Biochemist: The target is a putative ribosomal subunit interface protein from Sutterellaceae: MPLQIVFHGINRSPAVETAVQKEVEGLKRFDNQLGPCKVTVTQEGHQTIGAFTVQVTLTASGHEVVVSRSNMDVMAAINEVFDVVRRSVKEEADKRRHH

The starting binder is a nanobody, numbered sequentially along its chain: QVQLQESGGGLVQAGGSLRLSCTTSGRLSDNYAISWFRQAPGEEREFVGAIPLSLDSTYYADSVKGRFTISRDNAKNTFYLQMNSLKTEDTAVYYCAALRGGFISTRPSRYDYWGQGTQVTVSS

Folding the sequences together gives this model.
């Protein structure tokens, strides 16, 4: 599945990229038909207390799921957003199974 | 249990504006999102835009970006869809829907709570 990581208002961070790649790889255990994933990491340089916003847009079966979380700690924002993404992916995969 | 009611539909000329309202039965928790969908005759429901309640950021389908705006009035438990520069292809029944889980989805089947819909007709 394609992964794009975009940084706005901050420089590219190998630690952030590694954390995001690990989270996205872990999603494959719930659904092997996931489409493109875009992760945007934004820092508002002067305006907000929640300094980092992480947005995930994940395509599956021609539709998108969008999750956004903000935190003063970028790694916490990543953990928070991917907790929600994982639940969303698992719920949709479970609905597609016939038992 | 979430109940939704749309209002504000009607007939408008192309290039005109219209504001739809979606009123919820009570204050929704922050892990909900409110989305607008629309359905033209013979077509499937199409995502228009959404507002997650935990943030003020909004998300729009490409076909309406720059023309449609979602806002809310928490005191009235009401969400608005402001539609500007309307085109005949915007003619549809517009629905508001609610999704719990801290995310939005463009897939209608993910939404468990729907309003009855309001007709918007854009004449040339």
């Amino acid at each position: 599945m394609p992964l794009q990581i975009v940084f706005h208002g901050i420089n590219r961070s190998p630690a952030v990229e590694t954390a995001v790649q690990k989270e996205v790889e872990g999603l494959k255990r719930f659904d092997n038909q996931l489409g493109p994933c875009k992760v945007t990491v934004t820092q508002e340089g002067h305006q907000t207390i929640g300094a980092f916003t992480v947005q995930v847009t994940l395509t599956a079966s021609g539709h998108e799921v969008v999750v956004s979380r903000s935190n003063m700690d970028v790694m916490a924002a990543i953990n928070e957003v991917f907790d929600v993404v994982r639940r969303s992916v698992k719920e949709e995969a479970d609905k597609r199974r016939h038992h | 249990q979430v109940q939704l009611q749309e209002s504000g539909g009607g007939l408008v000329q192309a290039g005109g504006s219209l504001r739809l309202s979606c009123t919820t039965s009570g204050r929704l928790s922050d892990n909900y999102a409110i989305s607008w969908f629309r359905q033209a005759p013979g077509e499937e429901r199409e995502f228009v835009g959404a507002i997650p309640l935990s943030l003020d950021s909004t998300y729009y389908a490409d076909s309406v970006k720059g023309r449609f705006t979602i806002s809310r009035d928490n005191a009235k438990n009401t969400f608005y869809l402001q539609m500007n520069s309307l085109k005949t292809e915007d003619t549809a029944v517009y629905y508001c829907a609610a999704l719990r889980g801290g995310f939005i989805s463009t897939r209608p089947s993910r939404y468990d709570y729907w309003g009855q819909g309001t007709q918007v007709t854009v004449s040339s």

Structural biologist: All structures and binding outcomes here are computed predictions, not measurements.

Biochemist: Does p.Thr106Asn leave the binder's affinity intact?

Structural biologist: No, predicted affinity drops sharply. Thr106, in the binder's CDR3 loop, hydrogen-bonds to target His63 and Glu64 through both backbone and side chain. Asparagine may not fit that network, and the variant has no reliable placement on the target.

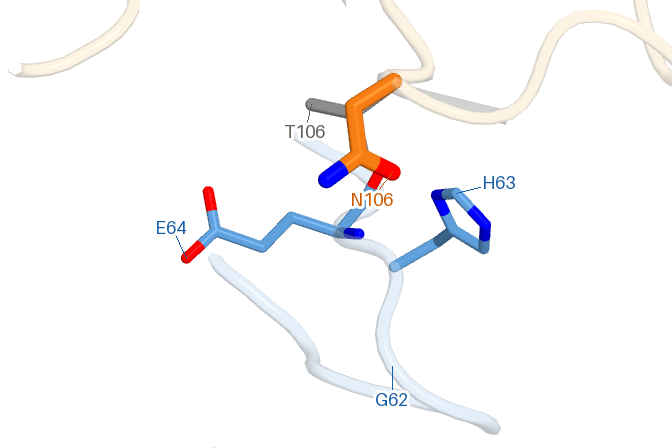
Close-up of p.Thr106Asn overlaid on the reference pose, with the old side chain gray, the new one orange, and target Gly62, His63 and Glu64 blue. Only one of the repeated predictions is pictured each time, with dashes for its possible hydrogen bonds; some don't hold up in repeat predictions, and the text doesn't count them.

Biochemist: How would p.Tyr59Phe + p.Ile104Val + p.Arg110Glu change engagement with the target?

Structural biologist: It greatly weakens modelled engagement, leaving the pose uncertain. In the reference, binder Tyr59 and Ile104 rest against target Val66, while Arg110 forms salt bridges with target Glu91 and Glu92. Charge repulsion from the new glutamate is plausible, but three mutations change together.

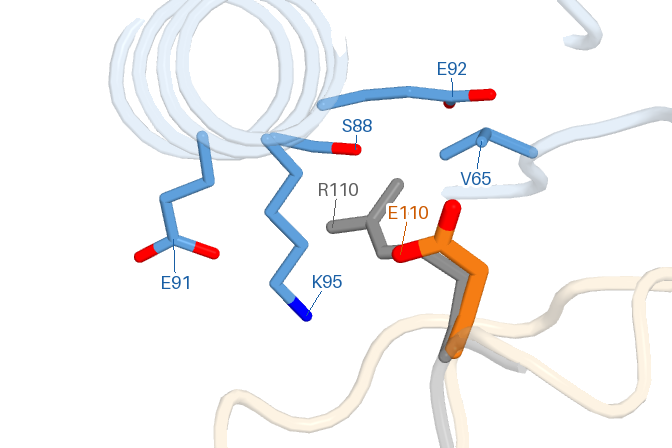
The p.Arg110Glu mutation overlaid on the reference pose, with target Ser88, Glu91, Glu92 and Lys95.

Biochemist: Is p.Leu55Gly likely to make the binder stickier?

Structural biologist: No, it is predicted to be far less sticky. Leu55, in the binder's CDR2, leans on target Ser68. Glycine removes that side chain and may loosen the loop; no convincing complex emerges.

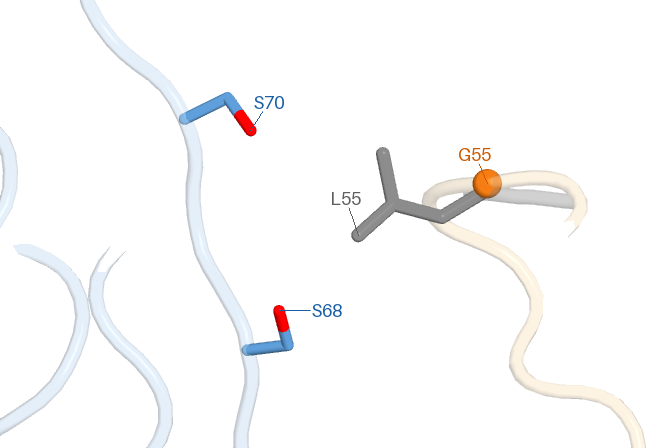
The p.Leu55Gly mutation overlaid on the reference pose, with target Ser68 and Ser70.

Biochemist: Up, down or flat: binding after p.Gly101Ala + p.Phe103Tyr?

Structural biologist: Up, in the prediction, and this variant becomes the reference. In CDR3, Tyr103 keeps phenylalanine's packing against target Val65, Val84 and Ser88, adds Val67, and hydrogen-bonds to Glu91. Binder residue 101, which only grazes target Val84 as glycine, gains a backbone hydrogen bond to target Arg87. Binder Ser105 also gains a bond to target Glu92. Tyrosine's hydroxyl seems suited to the acidic edge of this greasy patch, though neither mutation is tested alone.

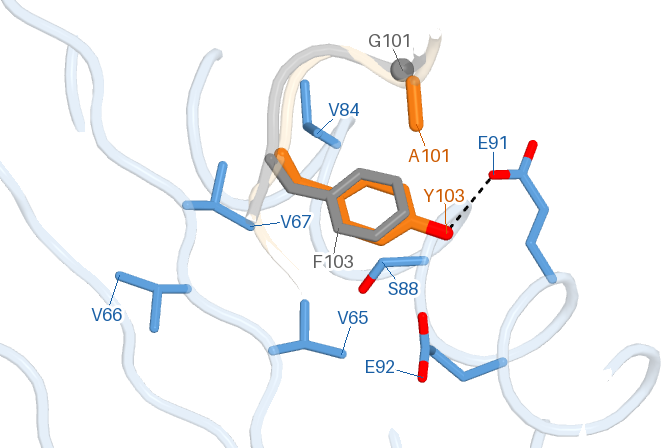
The p.Gly101Ala + p.Phe103Tyr mutations, with target Val65, Val67, Val84, Ser88 and Glu91.

Biochemist: Does affinity survive p.Arg107Thr?

Structural biologist: No, computed affinity falls steeply, with no dependable pose. The binder's CDR3 Arg107 bonds to the backbone of target Ala60, lies against His63 and pairs with Glu92. Threonine is probably too short, and lacks the charge, to replace it.

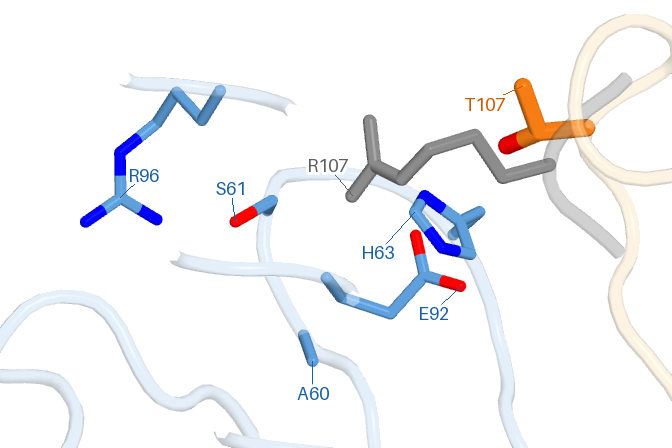
The p.Arg107Thr mutation, with target Ala60, His63, Glu92 and Arg96.

Biochemist: What does p.Thr106Pro do to engagement?

Structural biologist: It severely weakens predicted engagement, and the binder finds no settled position. Proline has neither the hydroxyl nor the backbone NH of threonine, so it presumably cannot sustain the bonds to target His63 and Glu64.

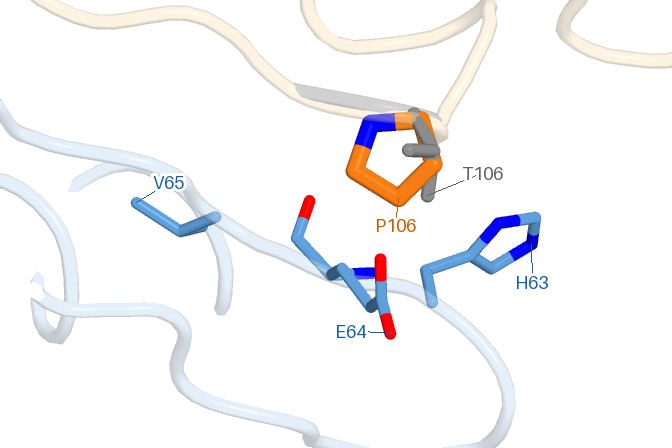
The p.Thr106Pro mutation overlaid on the reference pose, with target His63, Glu64 and Val65.

Biochemist: Should p.Tyr59Val + p.Ile104Arg + p.Arg110Gln make it stickier?

Structural biologist: No, it is expected to be much less sticky, with no trustworthy pose. In the reference, binder Tyr59 contacts target Glu64 and Val66, Ile104 pairs backbones with Val66, and Arg110 bridges to target Glu91 and Glu92. Losing the ring, placing a charge beside valine or neutralising Arg110 could each contribute.

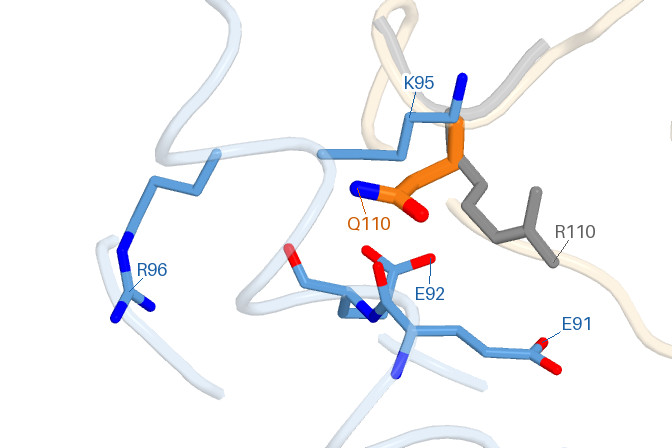
The p.Arg110Gln mutation overlaid on the reference pose, with target Glu91, Glu92, Lys95 and Arg96.

Biochemist: Is binding up, down or flat after p.Asn31Asp + p.Leu55Gly + p.Ala101Gly?

Structural biologist: Up, as modelled, and all three carry into the new reference. Binder residue 31, in CDR1, makes no lasting target contact either way. Gly55 gives up target Ser68, while Gly101 keeps the backbone bond to target Arg87, so that bond does not need alanine. The contacts explain neither the gain nor why p.Leu55Gly, damaging alone earlier, is tolerated here.

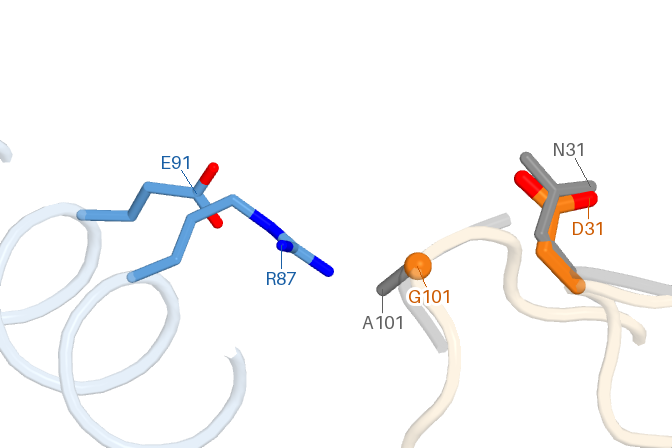
The p.Asn31Asp + p.Ala101Gly mutations, with target Arg87 and Glu91.

Biochemist: Is affinity preserved with p.Thr106Lys?

Structural biologist: No, predicted affinity drops heavily, and the placement is unreliable. A long, flexible lysine probably cannot reproduce threonine's close hydrogen bonds to target His63 and Glu64, even with an acidic neighbour available.

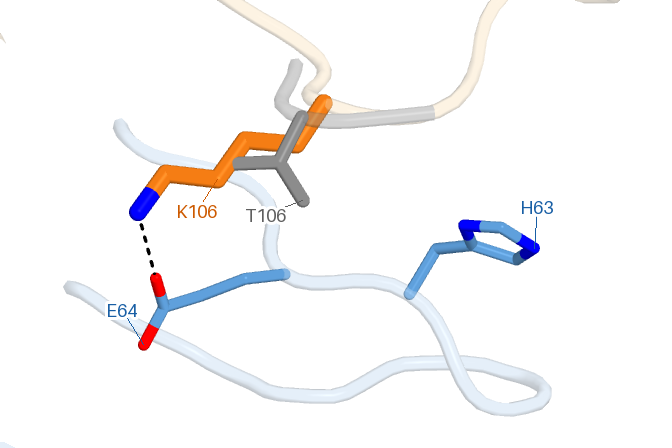
The p.Thr106Lys mutation, with target His63 and Glu64.

Biochemist: How would p.Ile104Phe alter engagement?

Structural biologist: It weakens computed engagement. This CDR3 residue keeps its backbone bond to target Val66 and now packs there too, but binder Thr106 loses its packing against target Glu64. The larger ring may nudge the loop out of its preferred fit.

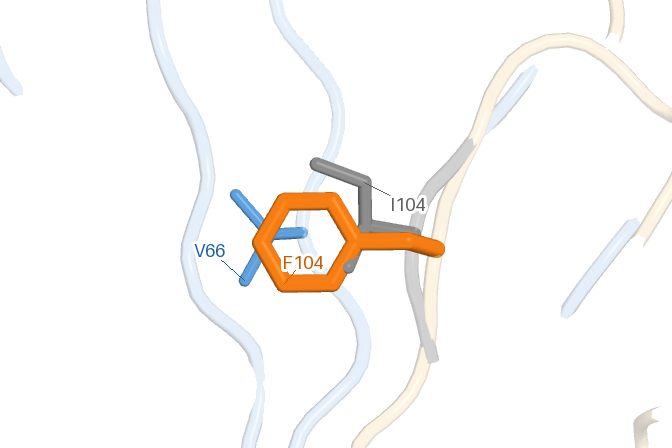
The p.Ile104Phe mutation, with target Val66.

Biochemist: Is the binder likely to be stickier with p.Gly102Gln?

Structural biologist: No, the prediction is less sticky. In CDR3, Gln102 retains the backbone bond to target Arg69 and adds a hydrogen bond to Arg87. However, binder Arg107 loses its bond to target Ser61, and binder Arg110 its salt bridge to target Glu92. Those losses may outweigh the local gain.

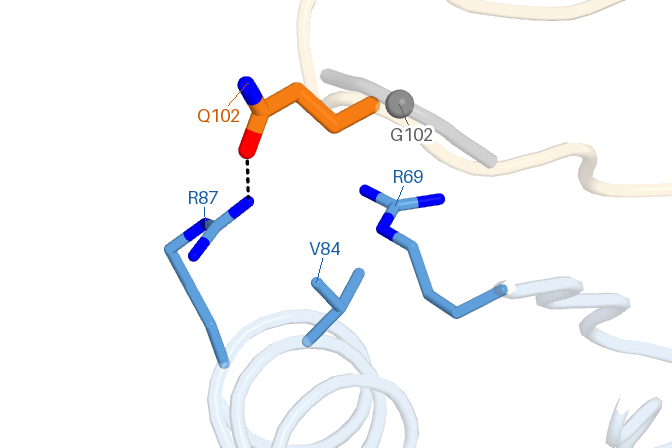
The p.Gly102Gln mutation, with target Arg69, Val84 and Arg87.

Biochemist: Up, down or flat with p.Ser105Tyr?

Structural biologist: Predicted binding goes down. Serine only brushes target Glu64, whereas tyrosine spreads over His63, Glu64, Val65 and Glu92. Its CDR3 neighbour Arg107 loses its links to target Ala60 and Glu92, suggesting that the ring crowds out a more valuable residue.

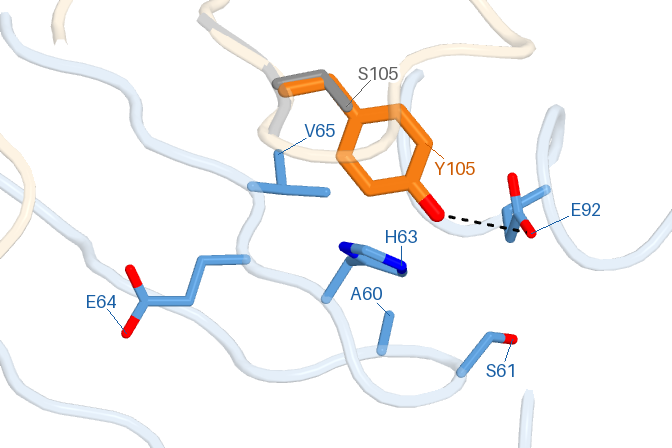
The p.Ser105Tyr mutation, with target Ala60, His63, Glu64, Val65 and Glu92.

Biochemist: Does p.Thr106Tyr leave affinity intact?

Structural biologist: No, modelled affinity is far lower, without a credible pose. Tyrosine also carries a hydroxyl, but probably holds it too far out to make threonine's bonds to target His63 and Glu64.

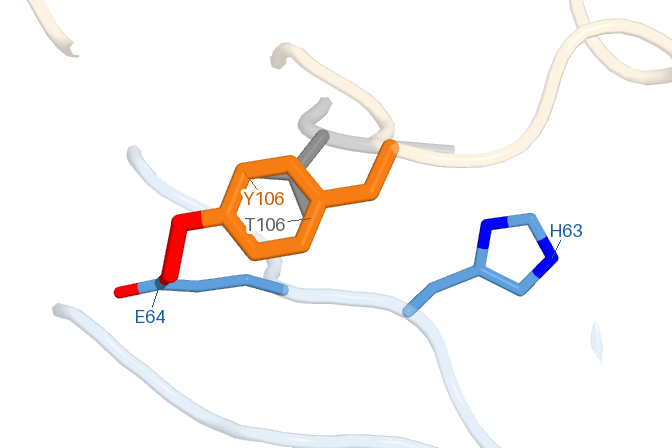
The p.Thr106Tyr mutation, with target His63 and Glu64.

Biochemist: How does engagement respond to p.Pro52Ala?

Structural biologist: It is predicted to strengthen, making this variant the reference. Neither residue at this CDR2 position steadily touches the target. Binder Tyr59 gains packing against target Glu64, while binder Arg107 loses its bond to target Ser61. Removing proline's constraint may let CDR2 settle better, an indirect effect that the contacts cannot establish.

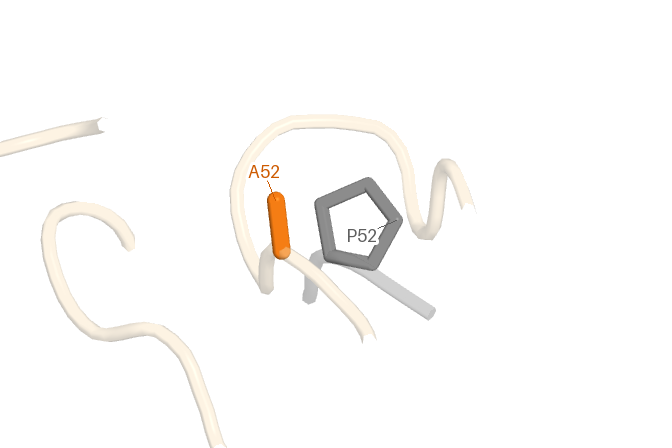
The p.Pro52Ala mutation, with no target residue close enough to draw.

Biochemist: Would p.Gly102Tyr + p.Tyr103His make the binder stickier?

Structural biologist: No, it is computed to be far less sticky. Binder Tyr102 trades the backbone bond to target Arg69 for packing. Binder His103 keeps only target Val65, losing Val84, Ser88 and Glu91. Binder Gly101, Ser105 and Thr106 each lose a hydrogen bond too, suggesting a loop-wide disturbance from either mutation or both.

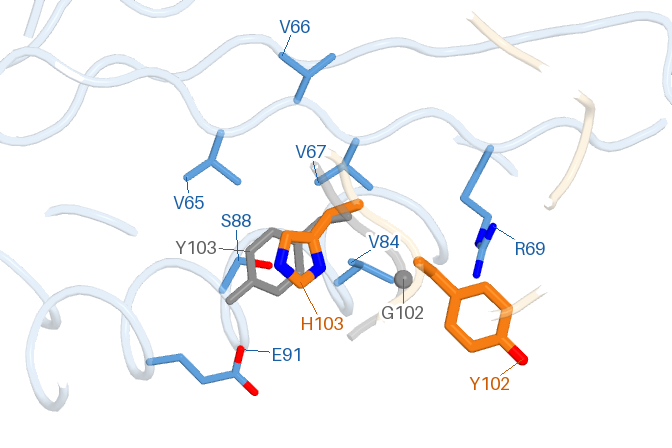
The p.Gly102Tyr + p.Tyr103His mutations, with target Val65, Arg69, Val84, Ser88 and Glu91.

Biochemist: And binding after p.Tyr59Arg + p.Tyr103Ile: up, down or flat?

Structural biologist: Far down, by prediction. Binder Arg59 forms a salt bridge with target Glu64 and still touches Val66, but loses Thr57. Binder Ile103 contacts target Val65 and Val67 on the strand, giving up Val84, Ser88 and Glu91 on the helix. Binder Gly101 and Ser105 also lose their bonds to that helix. Its release may be the main cost, although the mutations are not separated.

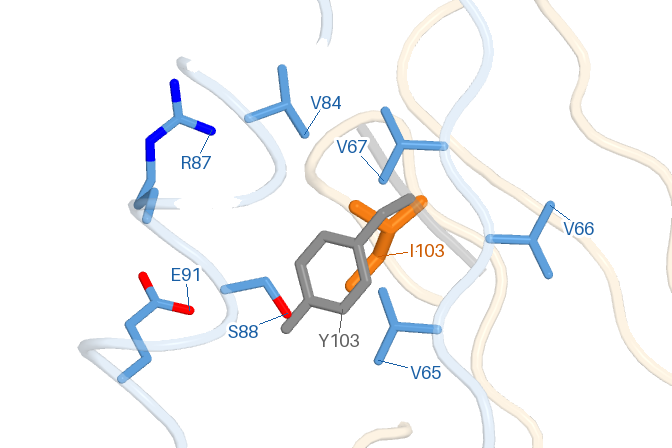
The p.Tyr103Ile mutation, with target Val65, Val67, Val84, Ser88 and Glu91.

Biochemist: Which variant ranks best overall?

Structural biologist: The one carrying p.Asn31Asp + p.Pro52Ala + p.Leu55Gly + p.Phe103Tyr. Its predicted binding is far better than the starting design's, and its interface is confidently modelled: QVQLQESGGGLVQAGGSLRLSCTTSGRLSDDYAISWFRQAPGEEREFVGAIALSGDSTYYADSVKGRFTISRDNAKNTFYLQMNSLKTEDTAVYYCAALRGGYISTRPSRYDYWGQGTQVTVSS

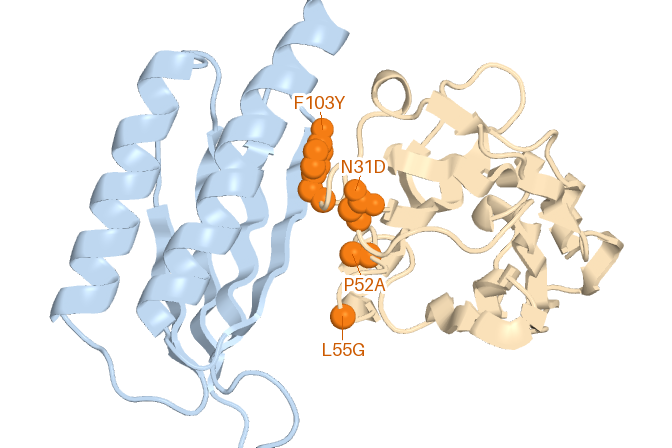
The whole final complex, with the target pale blue, the binder pale orange, and side chains that differ from the start as orange spheres.

Biochemist: What does this target want from a binder?

Structural biologist: The predictions favor a CDR3 that holds both the target's strand and its helix. On the strand, binder Ile104 and Thr106 pair backbones with target Val66 and Glu64, supported by Tyr59 from CDR2. Threonine's short, hydroxyl-bearing side chain far outperforms every replacement tried at 106.

Toward the helix, they favor tyrosine at binder position 103, spanning target Val65 and Val84 and reaching Glu91, and arginines at binder positions 107 and 110 facing the target's Glu91 and Glu92. Binder positions 102 and 105 do best small, and alanine beats proline at 52. Avoid removing those positive charges or adding bulk at 102, 104 or 105, where new local contacts come with losses elsewhere and weaker predicted binding.